Substitutions in a minibinder against arsenate reductase

The target is arsenate reductase from Actinomycetota, possibly a single domain of the protein.

Target sequence: MAVAEELGVEHDVVLYMKSPPDRATLERIVSGLEDPVEDLVRKDAKFKDLGLNADDYVGNPAAVVDLLVDHKALMQRPLIVKGDAAIIGRPKDRIGEFLTGS

Starting binder, a 79-residue minibinder: SEAILRAIGKNLSFGEEDPELKKLADKGYKSPEAIEKAIKILRKRRKKNKKSKKFDEERQEDLQDAIDILEVALEIAQQ

All structures here are predicted, and every effect on binding is computed from those models rather than measured.

I69A is strongly disfavored by the calculation relative to the starting design, which serves as the template. Ile69, on binder helix 4, lies against Leu15, Met17 and Pro78 of the target, and with alanine there the binder cannot be placed reliably. A methyl group probably leaves too much of this nonpolar patch uncovered.

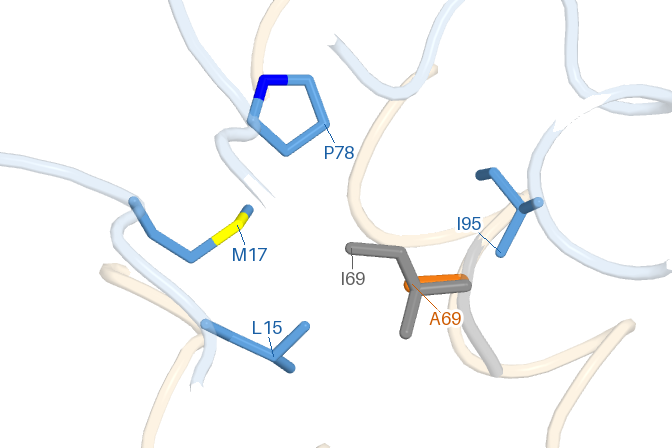
I69A laid onto the earlier design's pose near target Leu15, Met17, Pro78 and Ile95, with the old side chain gray, the new one orange and the target's residues blue. Here and below, any dashes link polar atoms that lie close in one sampled model; the discussion ignores those that don't recur across predictions.

L12F is predicted to be neutral. Leu12, in the loop after binder helix 1, rests against the target's Met17, whereas phenylalanine only grazes it. The larger ring finds no new partner, and the looser contact has no apparent cost. The template keeps leucine.

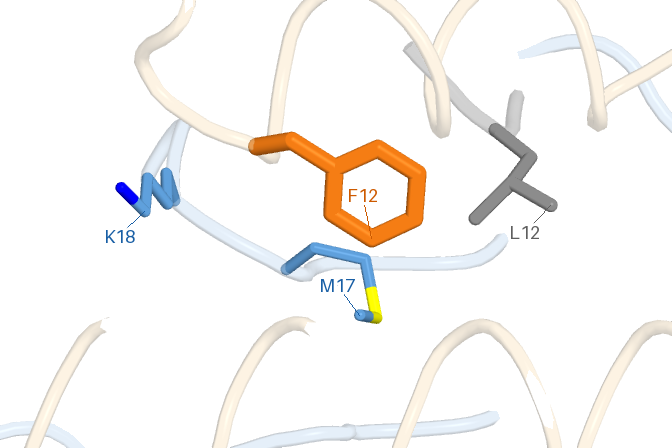
L12F beside target Met17 and Lys18, with the old binder laid onto the new pose.

V72H gives a much poorer predicted binder. Val72, on binder helix 4, sits against the target's Lys92 and Ile95, and the histidine design yields no dependable model of the complex. A bulkier, polar ring may fit badly where a compact hydrocarbon side chain meets the target's helix.

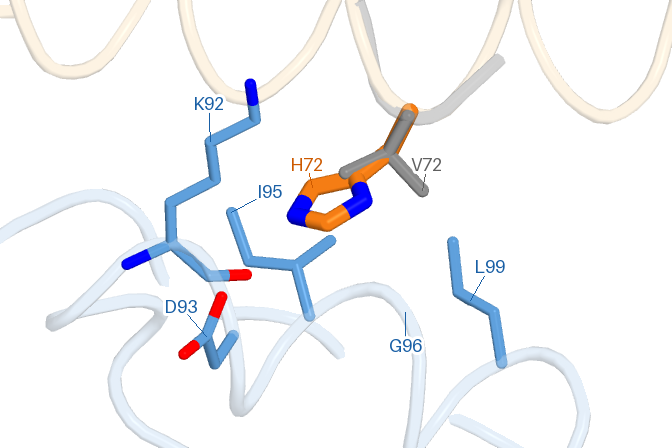
V72H laid onto the earlier design's pose, with target Lys92, Ile95, Gly96 and Leu99.

A66S/I69S/E75Q is predicted to be highly deleterious. On helix 4 of the template, Ala66 brushes the target's Met17, Ile69 covers the nonpolar patch, and Glu75 has no consistent partner. The substituted binder has no well-defined placement. A small polar residue at position 69 is a plausible cause, given the alanine result, but the three effects cannot be separated.

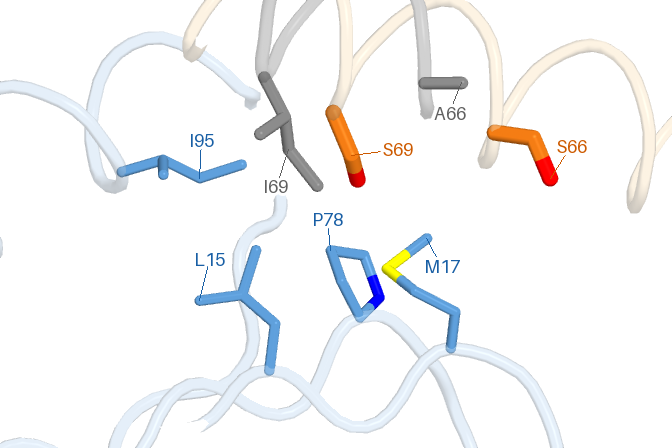
I69S and A66S, with target Leu15, Met17, Pro78 and Ile95.

D68P is predicted to weaken binding. Both aspartate and proline at this helix 4 position contact the target's Lys92, but other contacts along the helix change. The binder's Glu58 loses its salt bridge to target Arg77, which Glu61 takes up, and moves away from the like charge of target Asp44. Binder Asp65 also leaves target Pro78. Proline cannot donate a backbone hydrogen bond, so it may distort the helix that presents these residues.

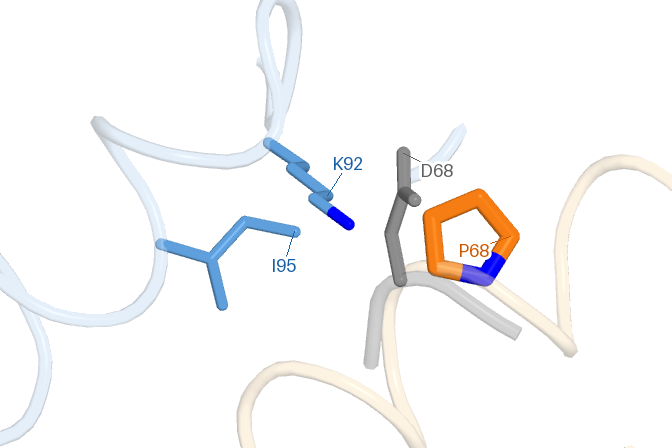
D68P, with target Lys92 and Ile95.

N11G is favored by the calculation and becomes the template. Asn11, on binder helix 1, leans on the target's Leu15. Glycine makes only glancing contact with Leu15 and Met17, but the binder's neighboring Leu12 now reaches Leu15. Removing a polar side chain from this nonpolar surface, or freeing the backbone where the helix ends, may let the loop settle more comfortably.

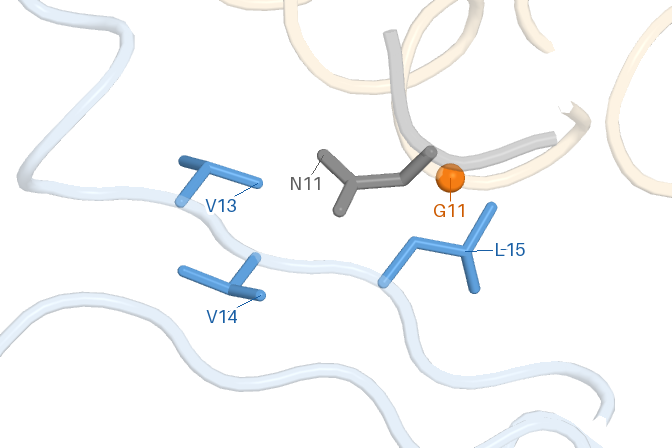
N11G, with target Val13, Val14 and Leu15.

A3M/A7H/D65E is predicted to weaken binding severely. On binder helix 1, Ala3 skims the target's Glu10 and Ala7 sits against its Val13. On helix 4, Asp65 contacts target Pro78 and forms a salt bridge with target Arg90. With all three enlarged, no reliable binding arrangement emerges. Crowding is a reasonable inference, although it cannot be traced to any one position.

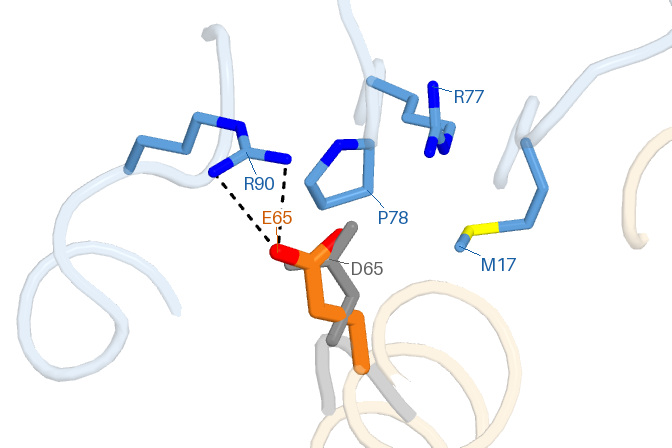
D65E, with target Met17, Arg77, Pro78 and Arg90.

The calculation heavily disfavors K10R/I69T/V72M, and its placement on the target is uncertain. The binder's Lys10 has no regular partner in the template, while Ile69 and Val72 both make nonpolar contacts. Threonine keeps the branching of isoleucine but is smaller and carries a hydroxyl, and methionine is longer and more flexible than valine. Either could spoil the fit of helix 4, and a contribution from the arginine cannot be excluded.

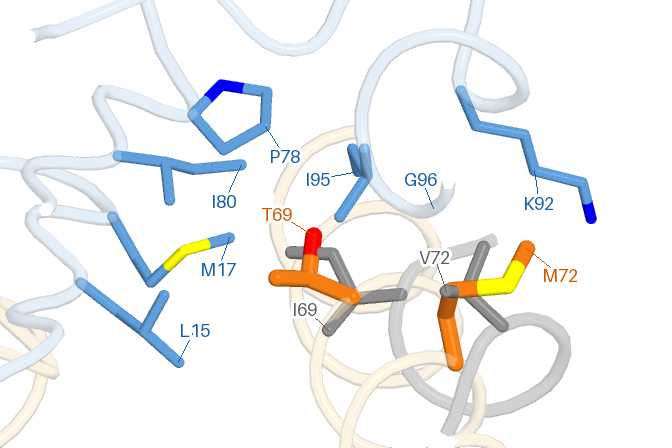
I69T and V72M, with target Leu15, Met17, Pro78, Lys92 and Ile95.

I8V makes a poorer predicted binder. Ile8, on binder helix 1, lightly touches the target's Leu15 and Leu99, and the shorter valine retains only the touch on Leu15. So marginal a contact explains the result only in part. The missing carbon might also support the binder's own core.

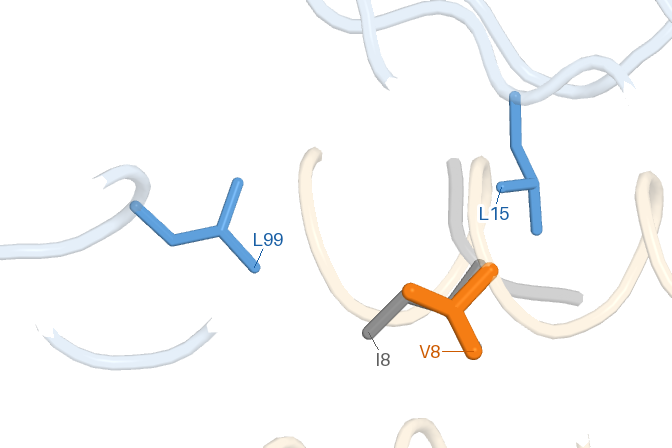
I8V, with target Leu15 and Leu99.

S13P is predicted to be beneficial and is carried forward. Ser13, in the binder's loop, only just reaches the target's Lys18, whereas proline fits against both Met17 and Lys18. Binder Lys10 gains a backbone hydrogen bond to Lys18 and binder Glu58 draws against target Arg42, although Leu12 gives up its contact with Met17. Proline's ring offers nonpolar surface and restricts the backbone, which probably holds the loop in a shape that suits the target.

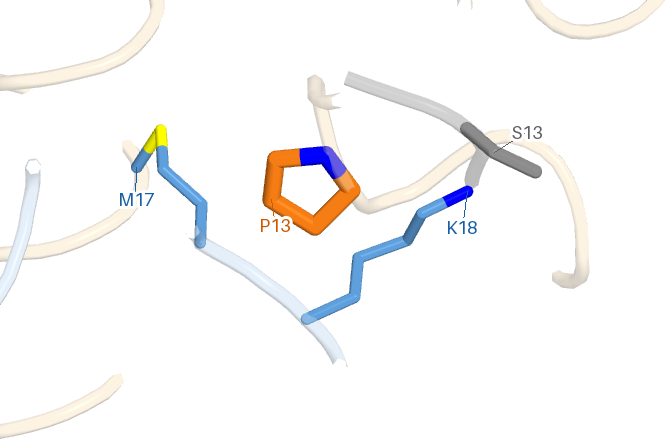
S13P beside target Met17 and Lys18, with the old binder laid onto the new pose.

G9A/A25S/I35L is predicted to strengthen binding, and all three substitutions enter the template. They lie on binder helices 1, 2 and 3, respectively, and none has a lasting target contact before or after. Elsewhere, the binder's Ala3 gains contact with target Val13, Ala7 with Val14 and Glu58 with Arg77, while Leu12 leaves Leu15. The effect is presumably indirect. Alanine suits a helix better than glycine, and the other changes could adjust how the helices sit together, but none can be credited individually.

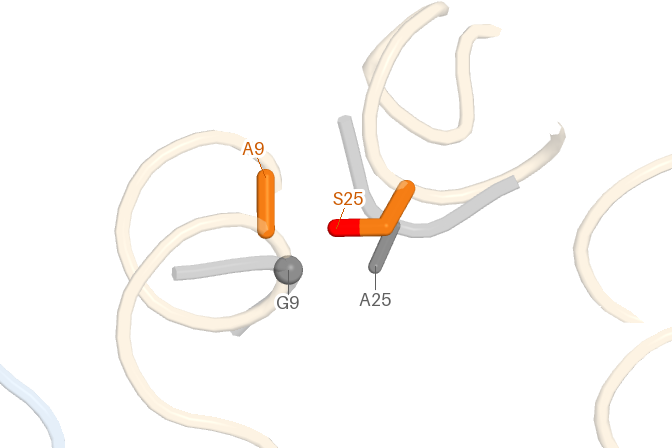
G9A and A25S, with no target residue near enough to be drawn.

I69A, made in this newer template, is predicted to be very deleterious. Ile69 here contacts the target's Leu15 and Pro78, while alanine merely brushes Met17, and the binder shifts. Binder Asp68 gains a salt bridge to target Lys92, but helix 1 loses the contacts of Ala3 with target Val13 and Ala7 with Val14, along with the hydrogen bond from Lys10 to target Lys18. The isoleucine appears to help seat the whole binder.

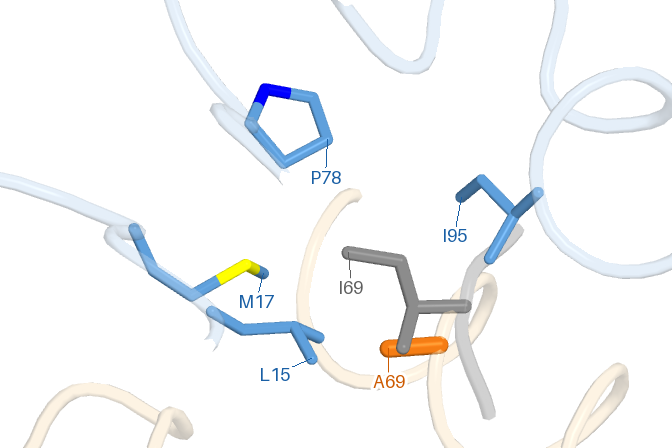
I69A, with target Leu15, Met17, Pro78 and Ile95.

S1A is disfavored by the calculation. The binder's N-terminal serine has a fleeting contact with the target's Glu10, which alanine lacks. This small difference hardly accounts for the outcome. A serine hydroxyl can cap the start of a helix, so a less stable helix 1 is one possibility.

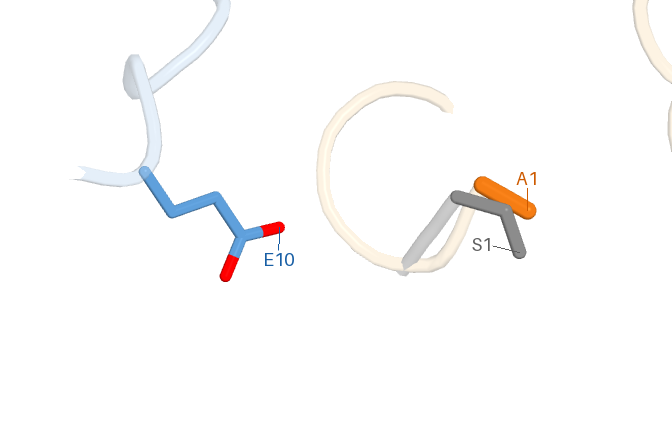
S1A, with target Glu10.

P13S produces a far poorer predicted binder. Pro13 of the binder lies against the target's Met17 and Lys18, and the restored serine holds neither. Binder Leu12 and Ile69 regain contact with Met17, but Ala3 and Ala7 lose their respective contacts with target Val13 and Val14, and Lys10 loses its backbone hydrogen bond. The reversal supports the inference that proline organizes both the loop and the helix before it.

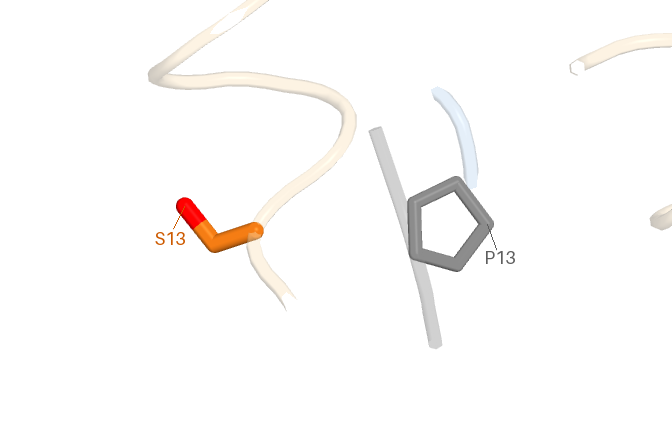
P13S, with the old binder laid onto the new pose and no target residue near enough to be drawn.

D62N/D65N/V72S is predicted to weaken binding greatly. The neutral amides remove the salt bridges from binder Asp62 to target Arg77 and from Asp65 to Arg90. Asn62 only skims Met17 and Arg77, though Asn65 still contacts Pro78. Ser72 stays against the target's Ile95 but loses Lys92. The binder moves, bringing Ile69 onto Met17 while losing the Lys10 hydrogen bond and the close contacts of Ala7 with target Val14 and Glu58 with target Arg42. Lost charge pairing and lost nonpolar surface could both contribute.

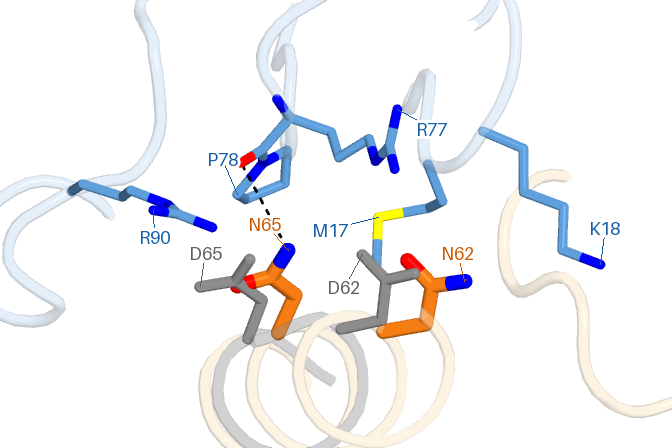
D65N and D62N, with target Met17, Arg77, Pro78 and Arg90.

A7I/D68Q/E71Y is strongly disfavored by the calculation. The binder's Ala7 contacts both Val13 and Val14 of the target, but the larger isoleucine contacts only Val13. Gln68 still lies against the target's Lys92, whereas Tyr71 forfeits the glutamate's salt bridge to that lysine and finds no replacement. The binder shifts, separating Ala3 from target Val13 and Ile4 from target Leu99, and breaking the Lys10 hydrogen bond. Extra bulk may push helix 1 away while the lost charges loosen helix 4, but these effects are not isolated.

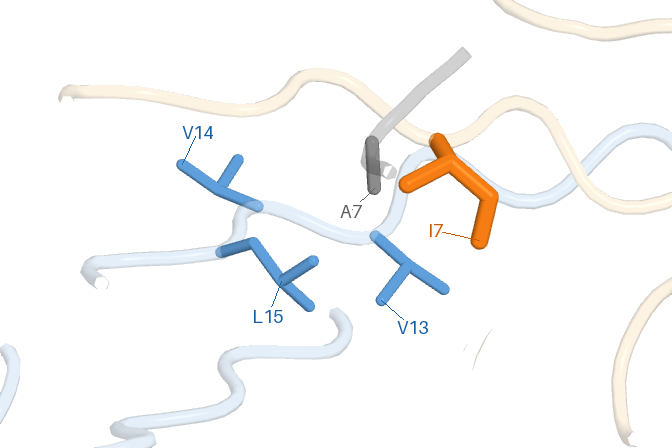
A7I, with target Val13, Val14 and Leu15.

I4G is predicted to be markedly deleterious. Ile4, on binder helix 1, rests on the target's Leu99, and glycine leaves only a faint contact with target Val13. Binder Ile8 moves against Val13, but the contacts of Ala3 with Val13 and Ala7 with Val14 disappear, as does the Lys10 hydrogen bond. Glycine probably both removes a hydrophobic anchor and makes the helix less stable.

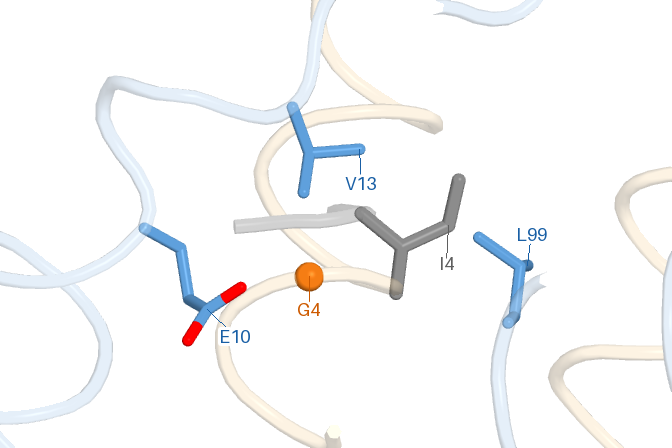
I4G, with target Glu10, Val13 and Leu99.

The best design overall carries G9A/N11G/S13P/A25S/I35L. It is a far better predicted binder than the starting design, and its interface is modelled with confidence.

Final binder sequence: SEAILRAIAKGLPFGEEDPELKKLSDKGYKSPEALEKAIKILRKRRKKNKKSKKFDEERQEDLQDAIDILEVALEIAQQ

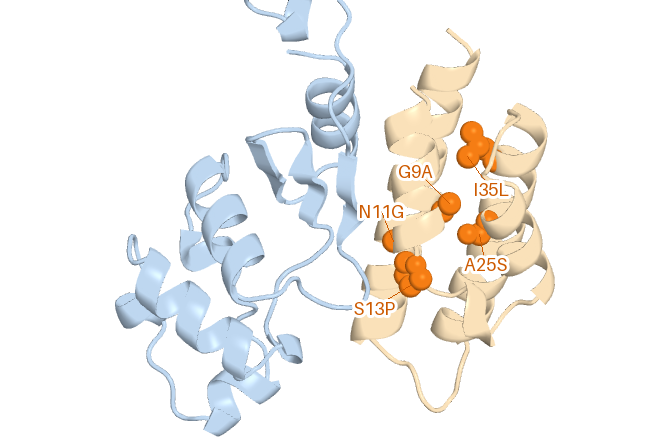
The whole final complex, with the target pale blue, the binder pale orange and the side chains that differ from the start as orange spheres.

The predictions favor a binder that covers the target's nonpolar surface with closely fitted hydrophobic side chains. The clearest cases are Ile69 against target Leu15 and Pro78, Val72 against target Lys92 and Ile95, and Ile4 against target Leu99. Binder Ile76 extends this coverage to Leu99 and Thr100 but was never varied. Alanine at 69, histidine at 72 and glycine at 4 each carry a large predicted penalty on their own.

Along the target's strand at Val13 and Val14, the favored design presents small side chains, Ala3 and Ala7, although larger ones were tried only in combinations. The calculation prefers glycine to asparagine at binder position 11. It also prefers proline at 13, against target Met17 and Lys18, an arrangement accompanied by the backbone hydrogen bond from Lys10. Ser1 and Ile8 are worth retaining despite their faint contacts, while position 12 accepts leucine or phenylalanine in the background tested. Ala9, Ser25 and Leu35 are supported only as a set.

The target's basic residues are met by acidic ones on binder helix 4. Glu58 pairs with Arg42 and Arg77, despite lying near the target's Asp44. Glu61 pairs with Arg42, Asp62 with Arg77, Asp65 with Arg90, and Glu71 and Glu75 with Lys92. Designs that neutralize some of these acids are disfavored, but all carry other substitutions, so the worth of each salt bridge remains uncertain. The predictions favor keeping this acidic face, leaving the hydrophobic anchors at their present size, and avoiding proline at position 68 within helix 4.